The starting design was a nanobody (VHH) that sat against an N-acetyltransferase from Butyricimonas, with its CDR2 running alongside a target strand. Every structure and outcome described here was computed, and none was measured in a laboratory.

Target sequence: MAYLYKVESIDDFEDYLKIKSDPTAIQWSGFATAPDPVKLKRHFQHLLDDCFPKGDVLVYLKDEQTGDLMGYDLMTKIDDETIESSGHSILSAHQGKGLGTILFSLLVPFARNLGYKKFTGWISENNIGSIKNVERNGFVKTSESRVVRLEAMDRVDVFYKYECIL

Starting nanobody: QVQLVESGGGLVQVGGSLRLSCVVSGSIDDLDHIGWYRQAPGKRREMVADIIGRGILIYAGSVKGRFTISRDNAKKTSYLQMNNVKPEDTGVYYCRLLDDADYWGQGTQVTVSS

Predicted complex (target, then binder):
């Protein structure tokens, strides 16, 4: 059983560091190594002081029985009606357990309870698992796209915007 | 104190080119997460192009193949090369740096005329 933990204070930083130091996060961040903890803590303080008051929300996915940190989602307020999943992952140690679908099954009602009418996210056309996860939770593909170039690998990937009406 | 100043905006004809610059001043470590956003009248601000870390470039699908983002760390400057511009490219273009905090420039107006 999993639940969403809403991040509210600097005491939540150690979990943020675990997330950003996870191999999955490093691979997708474009950095060669884990982030500098001092710089990351300053960024976390900025989220608390400047971003959350503007309507952004950071949630951790936690195991209800063990309290283990399993994943996260950063939700960015786009406007009064729309909030967007700006970044999420399931920690590498917890992958392969269907937690991506569970995460979005919790995020959709969370976003609705905040009063938004639309919940959006960007998913690579090649990430079939994530596409299935959000489609099971009522998201539909839009025509809006982004082109992502991974220079180190000389690779290009296309992301589409998915949206869920709340 | 970190400050971002955009320049290079102006009037450009459909199909033309324009190069925007963003000069970053103040105490920063790097330009590892710097990008360009735009806002047309009556619309929300949207990402146009972004550089993350040392190897990820992100472009809005609407500007794919027409715009190129780059940066020069020695000059603390990011560039947005806009080629083959279209009327829908009209708007205010903002530079954004994500370092220890979110820093935004004041914006520079781009107007595409037929």
């Amino acid at each position: 059983m999993a639940y969403l933990y809403k991040v509210e204070s600097i005491d939540d930083f150690e979990d943020y560091l675990k997330i950003k130091s996870d191999p999955t996060a490093i691979q997708w961040s474009g950095f060669a190594t884990a982030p500098d903890p001092v710089k990351l803590k300053r960024h976390f303080q900025h989220l608390l002081d400047d971003c959350f008051p503007k309507g952004d929300v950071l949630v951790y996915l936690k195991d209800e029985q063990t309290g283990d940190l399993m994943g996260y989602d950063l939700m960015t307020k786009i406007d009064d009606e729309t909030i967007e999943s700006s970044g999420h992952s399931i920690l590498s140690a917890h992958q392969g357990k269907g937690l991506g679908t569970i995460l979005f099954s919790l995020l959709v009602p969370f976003a609705r309870n905040l009063g938004y009418k639309k919940f959006t996210g960007w998913i690579s056309e090649n990430n079939i698992g994530s596409i299935k996860n959000v489609e099971r939770n009522g998201f539909v593909k839009t025509s809006e796209s982004r082109v992502v170039r991974l220079e180190a690998m000389d690779r290009v990937d296309v992301f589409y915007k998915y949206e869920c009406i709340l | 104190q970190v400050q971002l100043v955009e320049s290079g905006g102006g009037l450009v004809q459909v199909g033309g080119s324009l190069r925007l610059s963003c000069v970053v001043s103040g105490s920063i470590d790097d330009l590892d997460h710097i990008g360009w956003y735009r806002q047309a009248p009556g619309k929300r601000r949207e990402m146009v192009a972004d550089i993350i870390g040392r190897g990820i470039l992100i472009y809005a699908g609407s500007v794919k193949g027409r715009f190129t983002i780059s940066r020069d760390n020695a000059k603390k400057t990011s560039y947005l090369q806009m080629n083959n511009v279209k009327p829908e490219d009209t708007g205010v273009y903002y530079c954004r740096l994500l370092d220890d905090a979110d820093y935004w420039g004041q914006g520079t107006q781009v107007t595409v005329s037929s």

Numbering is sequential along each chain and follows no antibody scheme. Binder Gly55, Leu57, Tyr59 and Gly61 formed backbone hydrogen bonds with target Glu151, Arg149, Val147 and Ser145, respectively. CDR3 lay against the target helix bearing Lys39, Arg42 and His46, while framework Arg44 formed a salt bridge with target Asp79. Each mutant carried one replacement in the binder and was compared with the parent, the best design up to that point.

## Mutant 1: G55S

G55S added a side chain to a CDR2 glycine whose backbone bonded to that of target Glu151. The mutant was a far poorer predicted binder and could not be placed reliably on the target. The position may require a backbone conformation, or a close approach, that glycine allows more readily than serine.

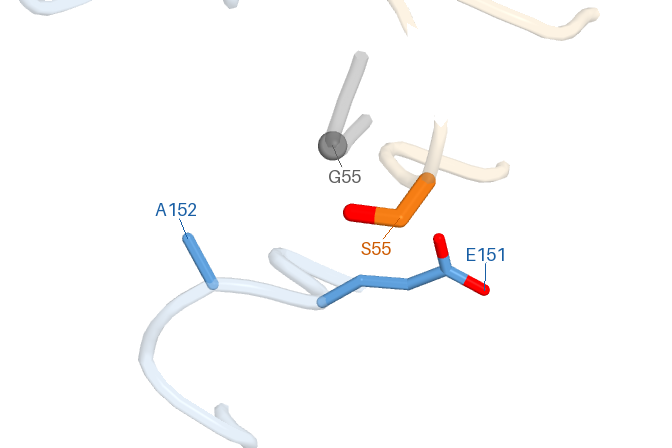
G55S superimposed on the parent's pose near target Glu151 and Ala152, with the old residue in gray, the new side chain in orange and target residues in blue. The close-ups each come from a single predicted structure, whose polar contacts are dashed; only those that persist from model to model count as bonds in the text.

## Mutant 2: I58E

Binder Ile58, in CDR2, rested against target Arg146 and Val148, and I58E put an acid in its place. This was predicted to be very harmful, and no dependable binding mode emerged. Despite the nearby arginine, the site probably favors nonpolar packing, which would make a partly buried carboxylate costly.

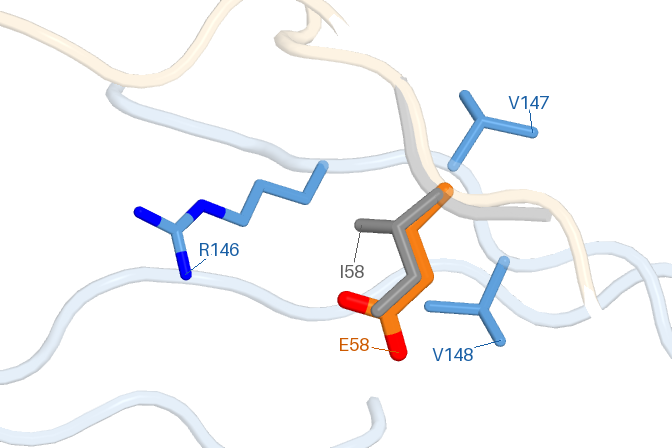
I58E laid onto the parent's pose beside target Arg146, Val147 and Val148.

## Mutant 3: Y59F

Y59F removed the hydroxyl from a CDR2 tyrosine that paired with target Val147 through its backbone. The replacement was predicted to be harmless but offered no gain, and it was not kept. The backbone bond persisted, suggesting that the hydroxyl had contributed little.

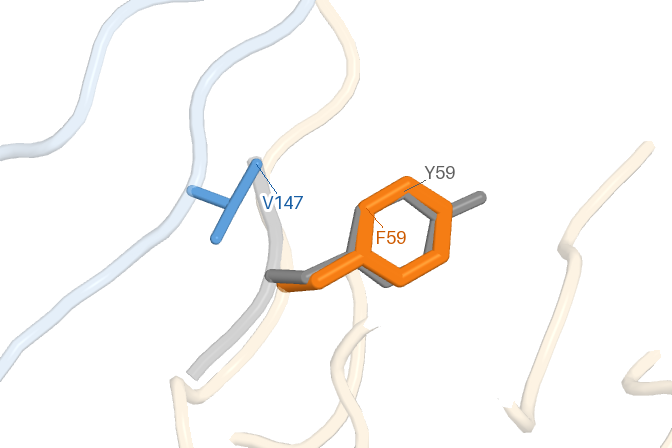
Y59F shown with target Val147.

## Mutant 4: I52E

I52E introduced a charge at a CDR2 isoleucine that only grazed target Ser29. A much poorer predicted binder resulted, with no well-defined position on the target. So slight a contact does not explain the loss, although the isoleucine may have supported the shape of CDR2.

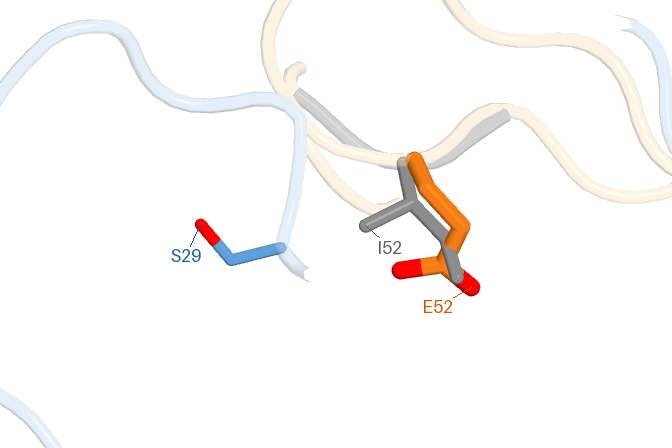
I52E overlaid on the parent's pose near target Ser29.

## Mutant 5: D100S

In CDR3, D100S exchanged an aspartate lying against target Arg42 for a small neutral residue. Predicted binding was essentially unchanged. The serine kept that contact, and binder Asp29 gained a salt bridge to the same arginine, which may have offset the missing charge. The parent was retained.

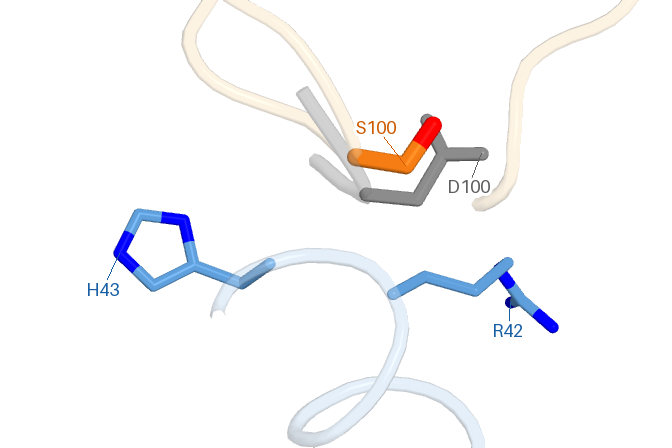
D100S shown with target Arg42 and His43.

## Mutant 6: D99P

Binder Asp99, also in CDR3, formed a salt bridge with target Lys39 before D99P replaced it with proline. The change was predicted to be neutral and was not adopted. Position 99 now lay against target His43 and hydrogen-bonded to it through the binder backbone. Binder Asp29 again paired with target Arg42, and binder Arg44 no longer sat near the like-charged target Lys161. These shifts may have balanced the lost salt bridge.

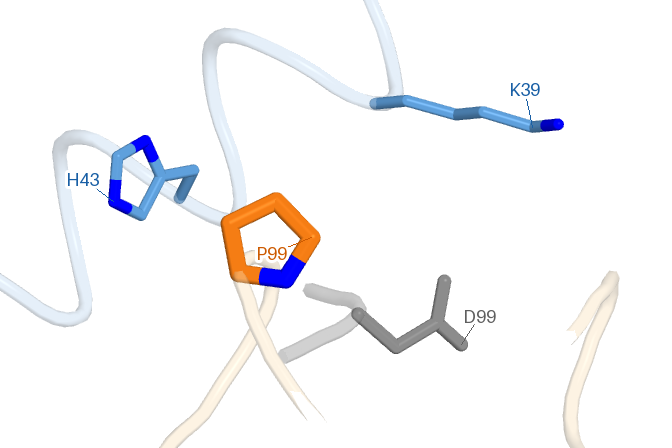
D99P shown with target Lys39 and His43.

## Mutant 7: I56T

I56T placed a smaller, more polar residue where the CDR2 isoleucine contacted target Gly30 and Leu150. The replacement was predicted to be severely harmful, leaving the arrangement of the complex uncertain. Threonine was possibly too short to span the space between the target's loop and strand.

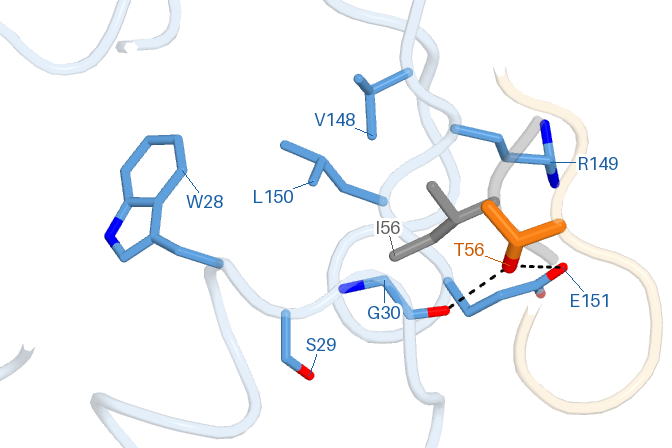
I56T laid onto the parent's pose among target Trp28, Ser29, Gly30 and Val148 to Glu151.

## Mutant 8: D99Q

D99Q substituted a neutral amide for the CDR3 aspartate paired with target Lys39. As a predicted binder, the mutant was about level with the parent, which stayed in place. The glutamine only brushed target His43, and binder Asp29 formed a salt bridge with target Arg42. Binder Arg44 lost both its contact with target Ile78 and its proximity to target Lys161, while binder Ala101 ceased to pack against target His46. Together with D99P, this suggested that the bridge to target Lys39 was dispensable.

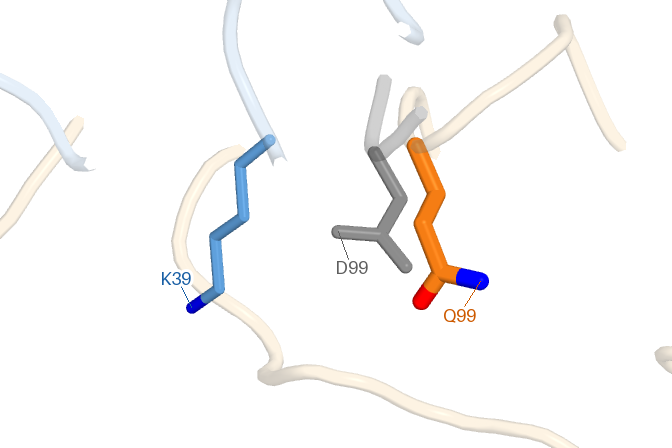
D99Q shown with target Lys39.

## Mutant 9: Y59W

Y59W enlarged the aromatic ring of the CDR2 residue whose backbone bonded to target Val147. The mutant was a better predicted binder and became the parent. Tryptophan preserved the bond and also packed against target Val147 and Arg149. Its broad indole probably covered surface that neither tyrosine nor phenylalanine reached, and such rings generally sit well against arginine.

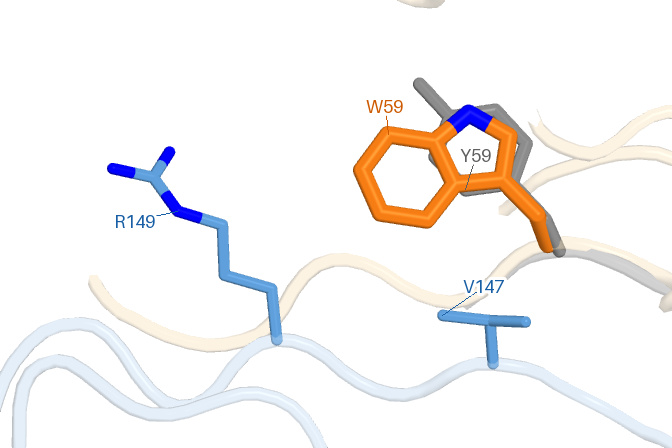
Y59W shown with target Val147 and Arg149.

## Mutant 10: D100E

In the new parent, binder Asp100 both lay against target Arg42 and formed a salt bridge with it. D100E lengthened this CDR3 acid by one methylene. The prediction showed no appreciable difference, and the replacement was not carried forward. Both interactions remained, presumably because the flexible arginine could accommodate either length.

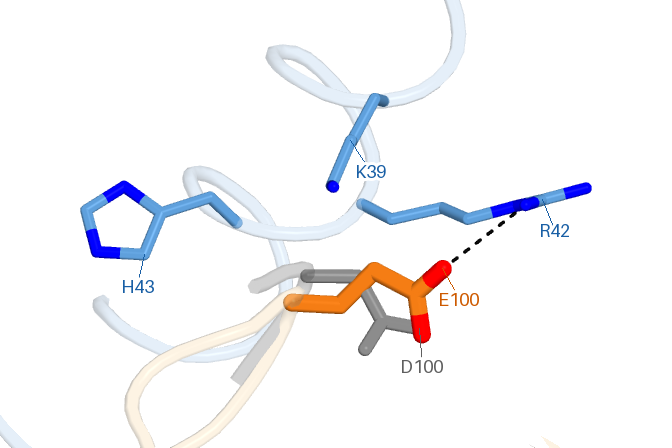
D100E shown with target Lys39, Arg42 and His43.

## Mutant 11: L57G

L57G removed the side chain of a CDR2 leucine that rested on target Arg149 and shared a backbone hydrogen bond with it. This gave a far poorer predicted binder, for which no trustworthy pose was obtained. Although glycine can make the same backbone bond, the loss of packing and the added flexibility probably undermined the strand pairing.

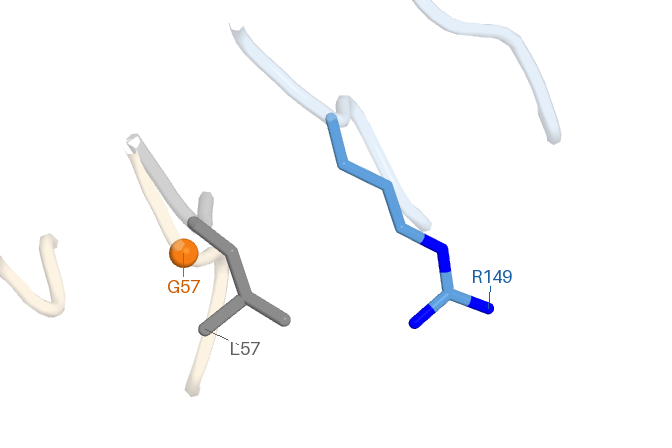
L57G superimposed on the parent's pose beside target Arg149.

## Mutant 12: G53A

Binder Gly53, in CDR2, made only glancing contact with target Ser29, Gly30 and Phe31, and G53A gave it a methyl group. The addition was predicted to be strongly harmful. Alanine packed against target Gly30 and Phe31, but packing was lost between binder Asp32 and target Phe31, and between binder Leu57 and target Arg149. The methyl may have acted as a wedge, gaining local contact at the expense of the wider fit.

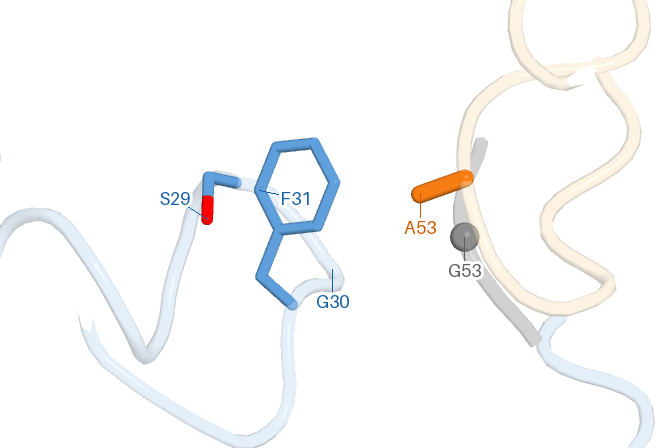
G53A shown with target Ser29, Gly30 and Phe31.

## Mutant 13: I56S

I56S put serine in place of the CDR2 isoleucine that touched target Gly30 and Leu150. Predicted binding was much poorer, and the nanobody had no reliable placement. As with threonine, a short polar side chain seemed unable to supply the packing this position needed.

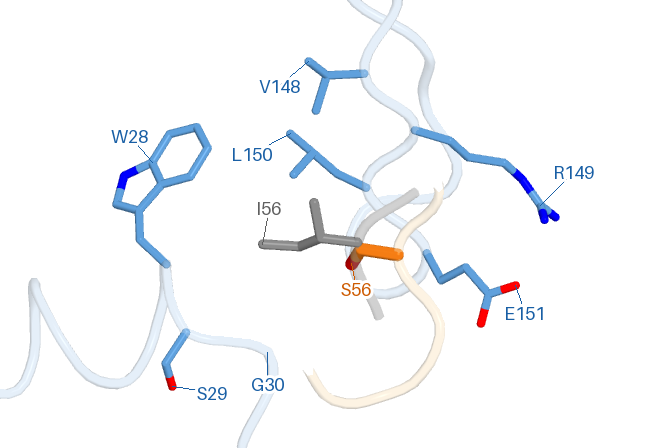
I56S overlaid on the parent's pose among target Trp28, Ser29, Gly30 and Val148 to Glu151.

## Mutant 14: L57W

L57W installed a large aromatic residue where the CDR2 leucine lay against target Arg149. The replacement was predicted to be helpful and joined Y59W in the parent. Tryptophan maintained the backbone bond and packing with target Arg149 and extended to target Glu151, a contact that leucine had made in the starting design but lacked in the Y59W parent. Taken with L57G, this suggested that side-chain coverage of the strand mattered here.

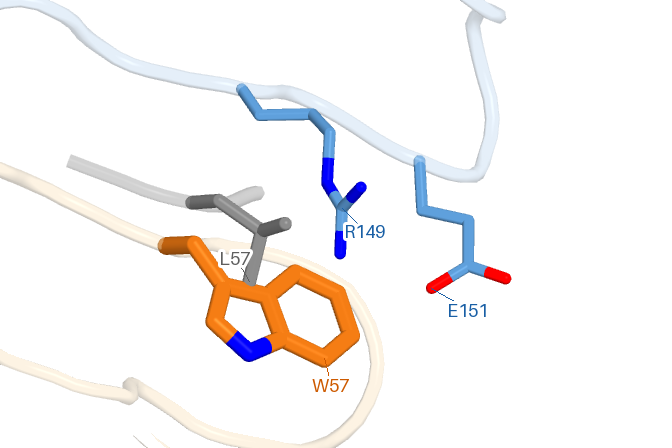
L57W shown with target Arg149 and Glu151.

## Mutant 15: I56K

In this parent, binder Ile56 contacted target Ser29, Gly30 and Leu150, and I56K replaced it with a long, positively charged residue. The result was a better predicted binder, which became the parent. Lysine packed against target Val148 and Leu150 and hydrogen-bonded to the backbone of target Trp28, while binder Ile52 gained contact with target Phe31. The lysine's methylenes probably supplied packing that threonine and serine could not, with its amine reaching a backbone carbonyl. Reach therefore appeared more important than a wholly nonpolar side chain.

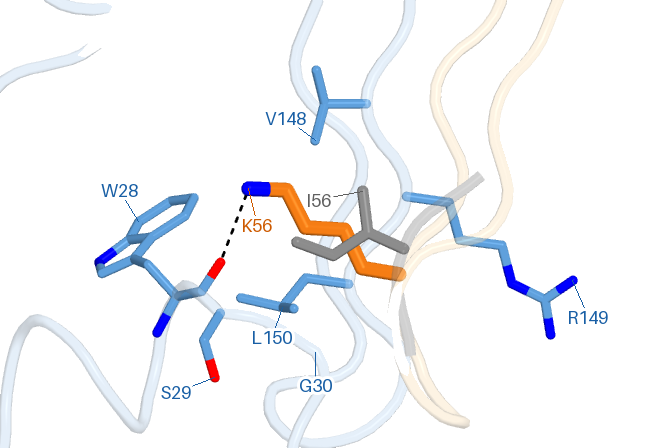
I56K shown with target Trp28, Ser29, Gly30, Val148, Arg149 and Leu150.

## Final design and target preferences

The best design overall combined I56K, L57W and Y59W. It was a far better predicted binder than the starting nanobody, and its interface was modelled with confidence.

Final nanobody: QVQLVESGGGLVQVGGSLRLSCVVSGSIDDLDHIGWYRQAPGKRREMVADIIGRGKWIWAGSVKGRFTISRDNAKKTSYLQMNNVKPEDTGVYYCRLLDDADYWGQGTQVTVSS

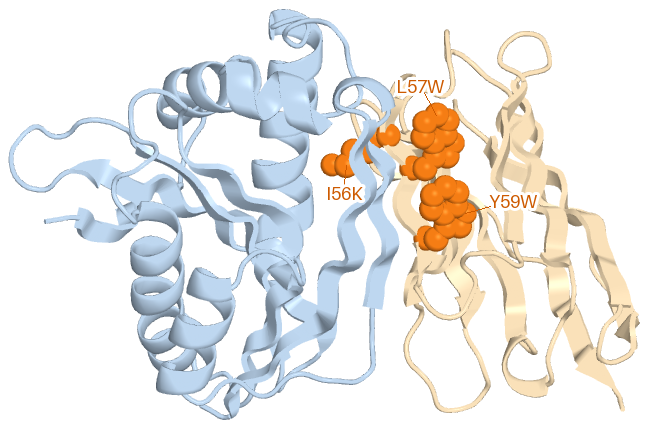
The whole final complex, with the target in pale blue, the binder in pale orange and the side chains introduced by I56K, L57W and Y59W as orange spheres.

The predictions favored a binder whose CDR2 paired, backbone to backbone, with the target stretch from Ser145 to Glu151 and covered it with substantial side chains. Tryptophan was preferred at binder positions 57 and 59, where both rings lay against target Arg149. Binder position 56 favored a side chain long enough to pack against target Leu150, and did best with lysine, which also reached the backbone of target Trp28. In CDR3, positions 99 and 100 tolerated every replacement tried, including loss of the negative charge, but yielded no gain.

The predictions also favored keeping glycine at binder positions 53 and 55 and isoleucine at 52 and 58, although only one alternative was examined at each. They argued against adding even a small side chain to those glycines, putting glutamate in place of those isoleucines, shortening position 56 to a small polar residue, or stripping the side chain from position 57.